Fitting a nanobody to an Amycolatopsis tyrosine-protein phosphatase

The target is a tyrosine-protein phosphatase from Amycolatopsis: MDRSRWVDWEGFFNARDLGGLPTRDGRVTRFGAFFRSAQPGFVTEAGWAAARAAGLRTVVDLRNAEEIREEAPPREITRLEIPLDDQEDAEFWRHIKENGLDGSPLYYRPFLARKANRCAALITALARAEPGVLFHCGAGRDRAGLTTLLVLSLAGVPAETIAEDYELSTRALVPLFARLGEPDQGPMIAVMLARHGTTARAAILATLGEFDARALLLEAGVEEADLDSIRDRLVA

The starting nanobody, numbered sequentially along its chain, is: QLQLVESGGGLVQAGGSMRLSCAASGTGKIYSMGWHRQAPGKQRELVAKINDDGTKYDDSVKGRFTISRDNTKNTVYLQMNSLKVEDTAVYYCAATVFDPGFSLNWGQGTQVTVSS

The predicted pose of the binder on its target:
Amino acid sequence: MDRSRWVDWEGFFNARDLGGLPTRDGRVTRFGAFFRSAQPGFVTEAGWAAARAAGLRTVVDLRNAEEIREEAPPREITRLEIPLDDQEDAEFWRHIKENGLDGSPLYYRPFLARKANRCAALITALARAEPGVLFHCGAGRDRAGLTTLLVLSLAGVPAETIAEDYELSTRALVPLFARLGEPDQGPMIAVMLARHGTTARAAILATLGEFDARALLLEAGVEEADLDSIRDRLVA
Amino acid sequence: QLQLVESGGGLVQAGGSMRLSCAASGTGKIYSMGWHRQAPGKQRELVAKINDDGTKYDDSVKGRFTISRDNTKNTVYLQMNSLKVEDTAVYYCAATVFDPGFSLNWGQGTQVTVSS
């Protein structure tokens, strides 16, 4: 019986396991090592219990502090705050916004170039967290998508598979937007990407075509043992 | 970064009225603002929201609650009339912004207690 990547933990949205993905060297990523999701503000007591039963031990919150207003997870689950955006760099984010790069993977390349130190801090925290790690942001699409790109690249997952995983968020977010009473964002994001002559898939592939995650992270100060730990948890 | 500050909560008798306000400050272009509530032992639920396309209300508050906004101040109001004991909850202001992509920002919450 094949194990699904989708978790059925009450109140988690856009939530999935990073297991079951092929690597270039013929292995398959392990279930239960890393998970991704949207913000946990709707997670119920039963949802936390199901996550814990599935092996979740650590939640890594990529959000800025002002986005966080829900109760902490149960005591058995460690919560780490690792804000990714470096929102204090107003000039960087003004540039991203003025060029229409926000809301899609189009900002990933400039972010990786300028914010490698933030990526390094995040990867180090993931490597050292008690295994069974979920990372999330608001929607679980953009900041969590970049985190997924880094983690899966370290595991040797092919670029096409990473792009396919990113694309899952478009449909998986519909229930969250409905719960919030918001229109679905998918069509607007597609229009923005089309104005750049691209798609989310093509933008991910372009990012990964010029990219060596291990080299970037080593240069940014991540220890080899920490990079090896992430890879080994996914493919050992 | 966007900050949301609620005010106006407190204790009120059933049948009474109360007005909540939420002021947004900081950076980020606000797509929508609204109110959610969480009663003890229940999930947080949408109460009302407002954006450029209009307003939306949960069925349990239609006709009793009105959301409005001051377009010049990034401030949203929730007028709550004909309050019932079951309206007792922590009320959270929420704002959806594009910067970068999707961000849902919450206020700290304000307690509304309706006594019989």

All the structures and binding outcomes here are computed predictions, and none has been measured in an experiment.

The first mutant is M33R, which replaces a hydrophobic methionine in the nanobody's CDR1 with a positively charged arginine. The model cannot place the starting nanobody on the target with confidence, so M33 has no known partners. The mutant is about as likely to bind, by the model, and the starting sequence remains the working design. Its placement is just as uncertain, which suggests that a charge here does not supply a missing anchor.

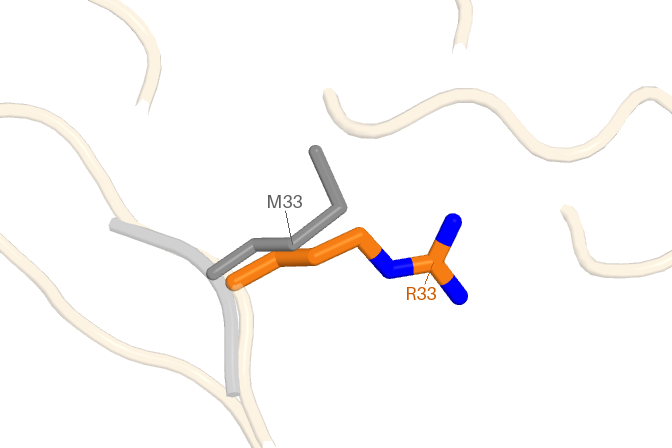
The M33R site, with the old side chain in gray and the new one in orange; target residues, blue in the close-ups, are too distant to be drawn here. Throughout, dashed lines are the polar contacts of just the one model drawn; some don't hold up in repeat predictions, and the text doesn't count them.

K49W exchanges a flexible, charged lysine in CDR2, with no reliable contacts to its name, for a bulky tryptophan. The result is a poorer predicted binder, and K49 stays. The mutant has no dependable pose either, so contacts cannot tell us whether the lost charge or the added bulk is responsible.

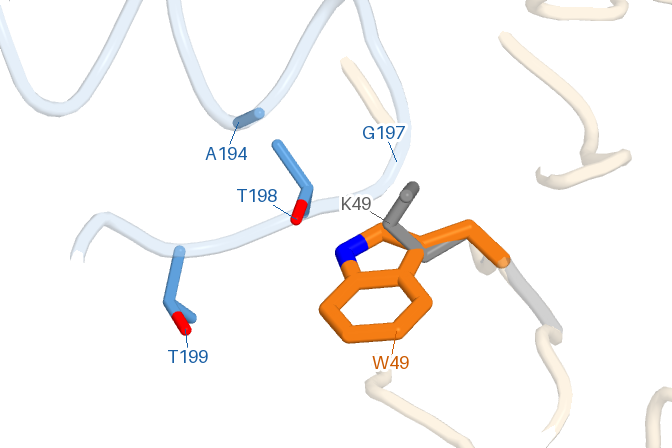
K49W, with the old binder laid onto the new pose, beside target residues A194, G197, T198 and T199.

Back in CDR1, S32Y turns a small serine, whose partners are likewise unknown, into a tyrosine. The model finds this mutant less likely to bind, and it is set aside. No clear interface emerges. Tyrosine keeps a hydroxyl but holds it much farther from the backbone, so one possibility is that this position suits a short side chain.

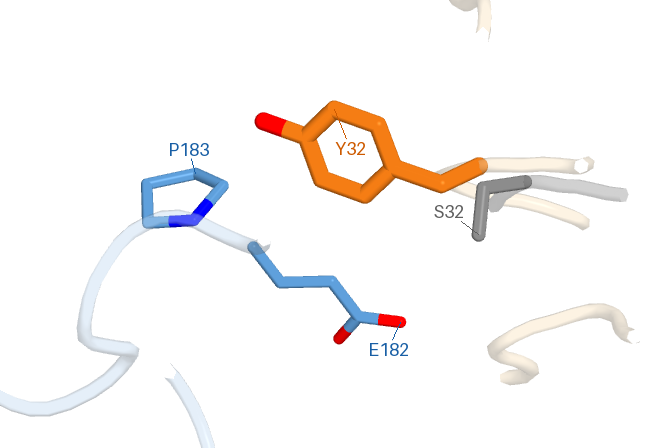
S32Y, shown with target residues E182 and P183.

K56Y+S103E removes a positive charge from CDR2 and adds a negative one to CDR3. Neither original residue can be assigned a contact. Together the mutations make a poorer predicted binder, and neither is kept. The pose remains unsettled, and the cause could be either mutation or their shared shift toward negative charge.

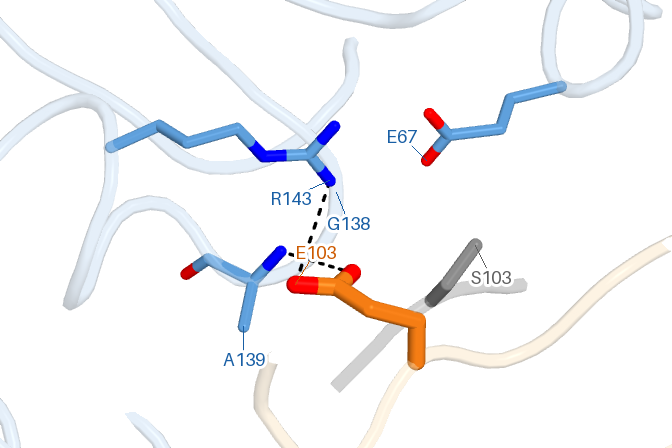
The S103E mutation, with target residues E67, G138, A139 and R143.

S103Y changes that same CDR3 serine on its own, this time to a large, uncharged aromatic residue. By the model, the mutant is less likely to bind than the working design, so it is dropped. There are no trustworthy contacts to explain why, though a rigid ring may be awkward to accommodate at this point in the loop.

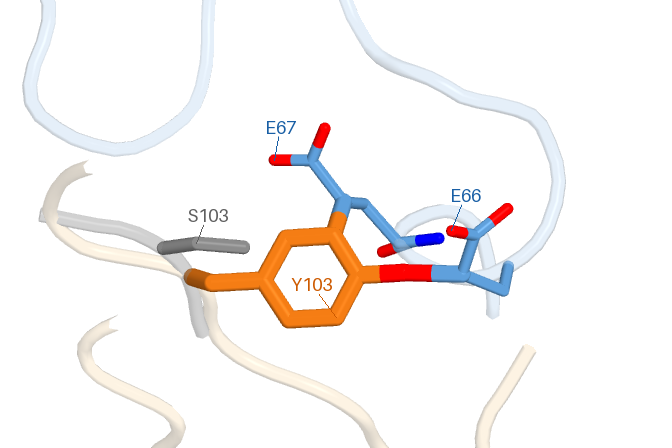
S103Y, next to target residues E66 and E67.

G101N gives a polar side chain to a CDR3 glycine that has no established place on the target. This is a poorer predicted binder, again without a settled pose, and the glycine is retained. Glycine fits tight spaces and allows unusual backbone angles, and the loop may depend on one of those properties.

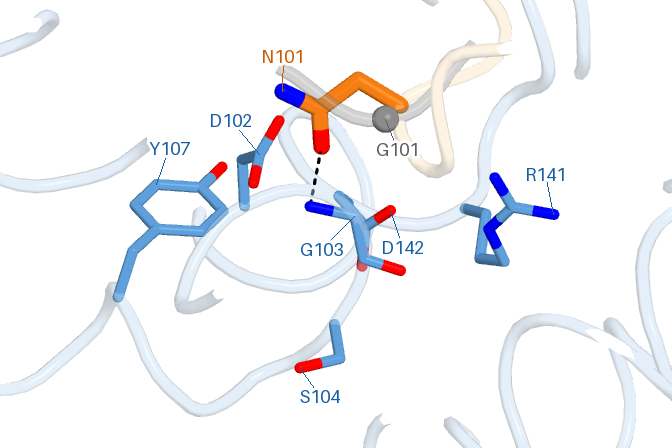
G101N among target residues D102, G103, S104, Y107, R141 and D142.

L104N swaps a CDR3 leucine, its contacts also undetermined, for a polar residue of roughly similar size. Binding becomes less likely in the model, so the working design keeps L104. Losing hydrophobic surface is a plausible reason, but the mutant's placement is too uncertain to confirm it.

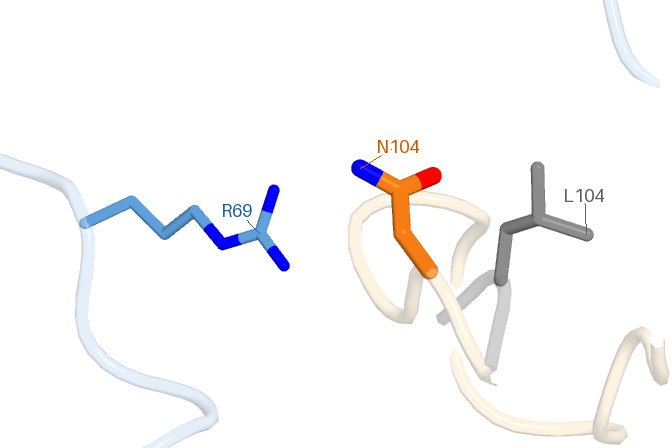
L104N, with the old binder laid onto the new pose and target residue R69 drawn.

One position along, N105R replaces an asparagine of unknown contacts with a longer, positively charged arginine. Predicted binding is essentially unchanged, and the mutation is not carried forward. The nanobody still finds no definite position, so the extra reach and charge seem to offer little in this background.

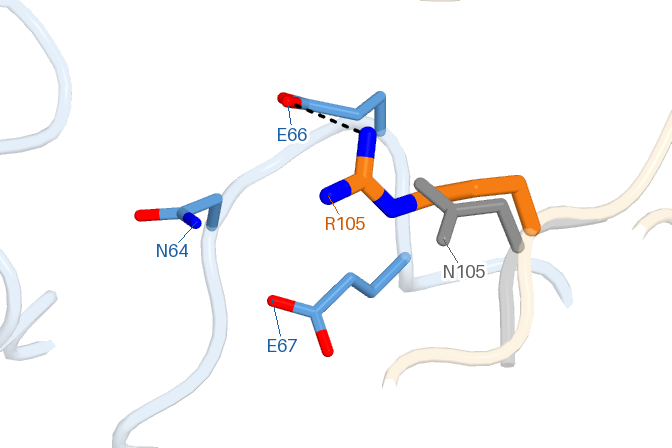
N105R, shown with target residues N64, E66 and E67.

P100I+F102I puts isoleucine in place of both a proline and a phenylalanine in CDR3, neither of which has a reliable partner in the working design. The pair gives a poorer predicted binder and is discarded. No firm pose is available to explain it. Since both positions stay hydrophobic, shape may be what matters, whether the proline's constraint on the backbone, the phenylalanine's flat ring or both.

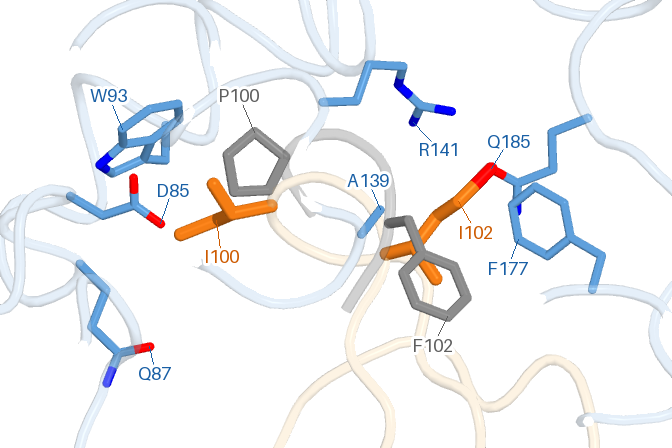
P100I+F102I, with target residues D85, Q87, W93, A139, R141, F177 and Q185.

D99Q+S103Q places glutamine at two CDR3 positions, replacing an acidic aspartate and a short serine that have no assignable contacts. This mutant is a far better predicted binder and becomes the working design. The model now places the nanobody with confidence: Q99 grazes the target's D85 and W93, while Q103 rests against the target's E67.

Both glutamines therefore lie near acidic target residues. Removing the charge at position 99 may relieve repulsion from D85, and a neutral, flexible amide at 103 may suit E67 better than the glutamate or tyrosine tried earlier. Neither glutamine is tested alone, so the credit belongs to the pair.

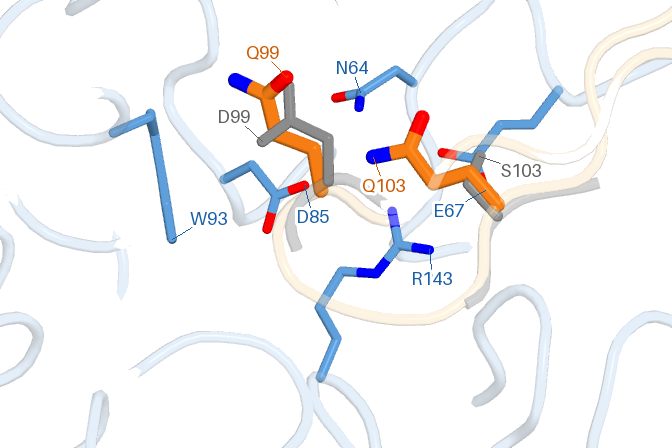
D99Q+S103Q, with target residues N64, E67, D85, W93 and R143.

F98N+F102M replaces two aromatic rings in CDR3. In the working design, F98 lies against the target's G103 and a helical patch formed by Q185, M188, I189 and M192. The nanobody's F102 nestles among the target's G138, A139, F177, L180 and Q185. The mutant is less likely to bind, by the model, and both phenylalanines stay.

N98 loses the whole patch and only brushes the target's K97. M102 still reaches A139, F177 and L180, but no longer G138 or Q185. Elsewhere, the nanobody's P100 parts from the target's Y107, while its framework residue Q43 gains a contact with the target's T44. A small polar asparagine is probably a poor cover for a largely hydrophobic patch, although the methionine may share the blame.

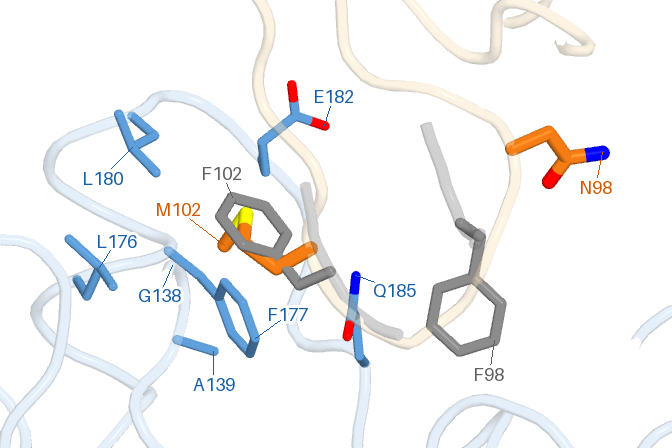
F98N+F102M, with target residues G138, A139, L176, F177, L180, E182 and Q185.

In CDR2, N51Y puts a tyrosine in place of an asparagine that only just reaches the target's P183. The result is a better predicted binder, which takes over as the working design. Y51 packs against P183 and forms a hydrogen bond with the backbone of the target's G181, and the nanobody's Y31 also comes into contact with the target's M188. Aromatic rings often sit well against proline, and the longer side chain probably lets one residue supply both packing and a polar link to this target loop.

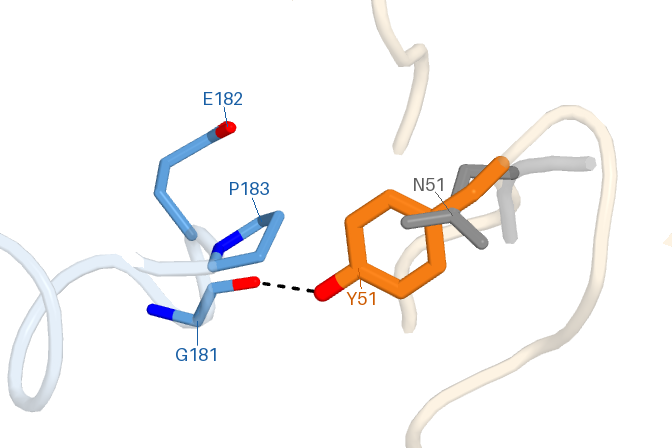
N51Y beside target residues G181, E182 and P183.

G28Q adds a glutamine side chain in CDR1, where the glycine makes glancing contact with the target's K97. The model finds this mutant more likely to bind, and the mutation joins the working design. Q28 itself has no consistent contact with the target. The gains appear in CDR3, where P100 now meets the target's D142 and the backbone of G101 makes a hydrogen bond to the target's Q185. Local contacts do not explain the result, though replacing a flexible glycine might indirectly change how the loops sit.

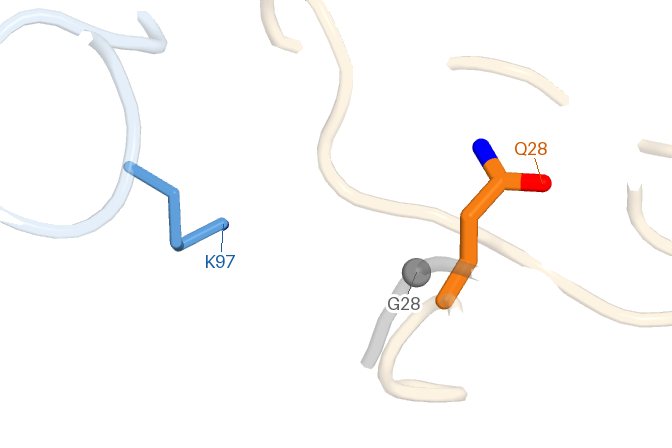
G28Q, shown with target residue K97.

F102H trades the CDR3 phenylalanine for a smaller, more polar ring. At this stage F102 contacts the target's G138, A139, F177, L180, E182 and Q185, and its backbone forms a hydrogen bond with the target's R143. The mutant is a far poorer predicted binder, so F102 is kept.

H102 still touches F177 and Q185 and makes a hydrogen bond to E182, but it gives up G138, A139, L180 and the link to R143. The losses spread along the nanobody: P100 leaves the target's D142, G101 loses its bond to Q185, and Q43 no longer lies against the target's F42. The likely lesson is that the phenyl ring seats the surrounding loop, and a new hydrogen bond cannot make up for that hydrophobic fit.

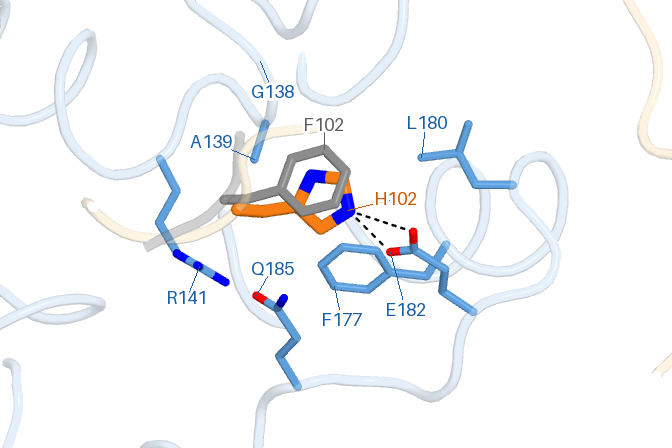
F102H among target residues G138, A139, R141, F177, L180, E182 and Q185.

The best design of the series carries G28Q+N51Y+D99Q+S103Q. It is a far better predicted binder than the starting nanobody, and its interface is modelled with confidence.

Its sequence is: QLQLVESGGGLVQAGGSMRLSCAASGTQKIYSMGWHRQAPGKQRELVAKIYDDGTKYDDSVKGRFTISRDNTKNTVYLQMNSLKVEDTAVYYCAATVFQPGFQLNWGQGTQVTVSS

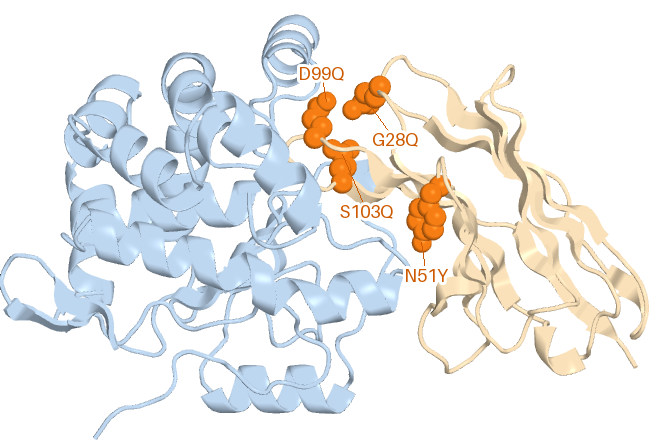
The whole final complex, with the target in pale blue, the nanobody in pale orange and the side chains that differ from the start as orange spheres.

For this target, the predictions favor a CDR3 that combines hydrophobic anchors with neutral polar residues. The nanobody's F102 has the clearest support as an anchor, filling the site around the target's A139, F177 and L180, while F98 covers the target's M188, I189 and M192. Between them, P100 rests on the target's W93 and Y107 and G101 bonds through its backbone, and nearby L104 adds packing against the target's L180. Glutamines at 99 and 103 are favored as a pair, with Q99 on the target's W93 and Q103 against its E67 and hydrogen-bonded to its N64.

Outside CDR3, the modelled interface gathers around the target's L180 to P183. The target's E182 takes a salt bridge from the nanobody's K49 and hydrogen bonds from S32 and T96, which in hindsight may explain why large aromatics at 49 and 32 fare poorly. The predictions favor a positive charge at 49, a small hydroxyl at 32 and tyrosine at 51, along with glutamine over glycine at 28 for less obvious reasons. The framework contributes too, with R44, Y92 and W106 all meeting the target's R69.

The predictions argue against shrinking the hydrophobic anchors or making them polar, replacing G101 with asparagine, and putting bulky rings at 32, 49 or 103. Acidic side chains facing the target's D85 or E67 are probably best avoided as well, although that evidence comes only from paired mutations.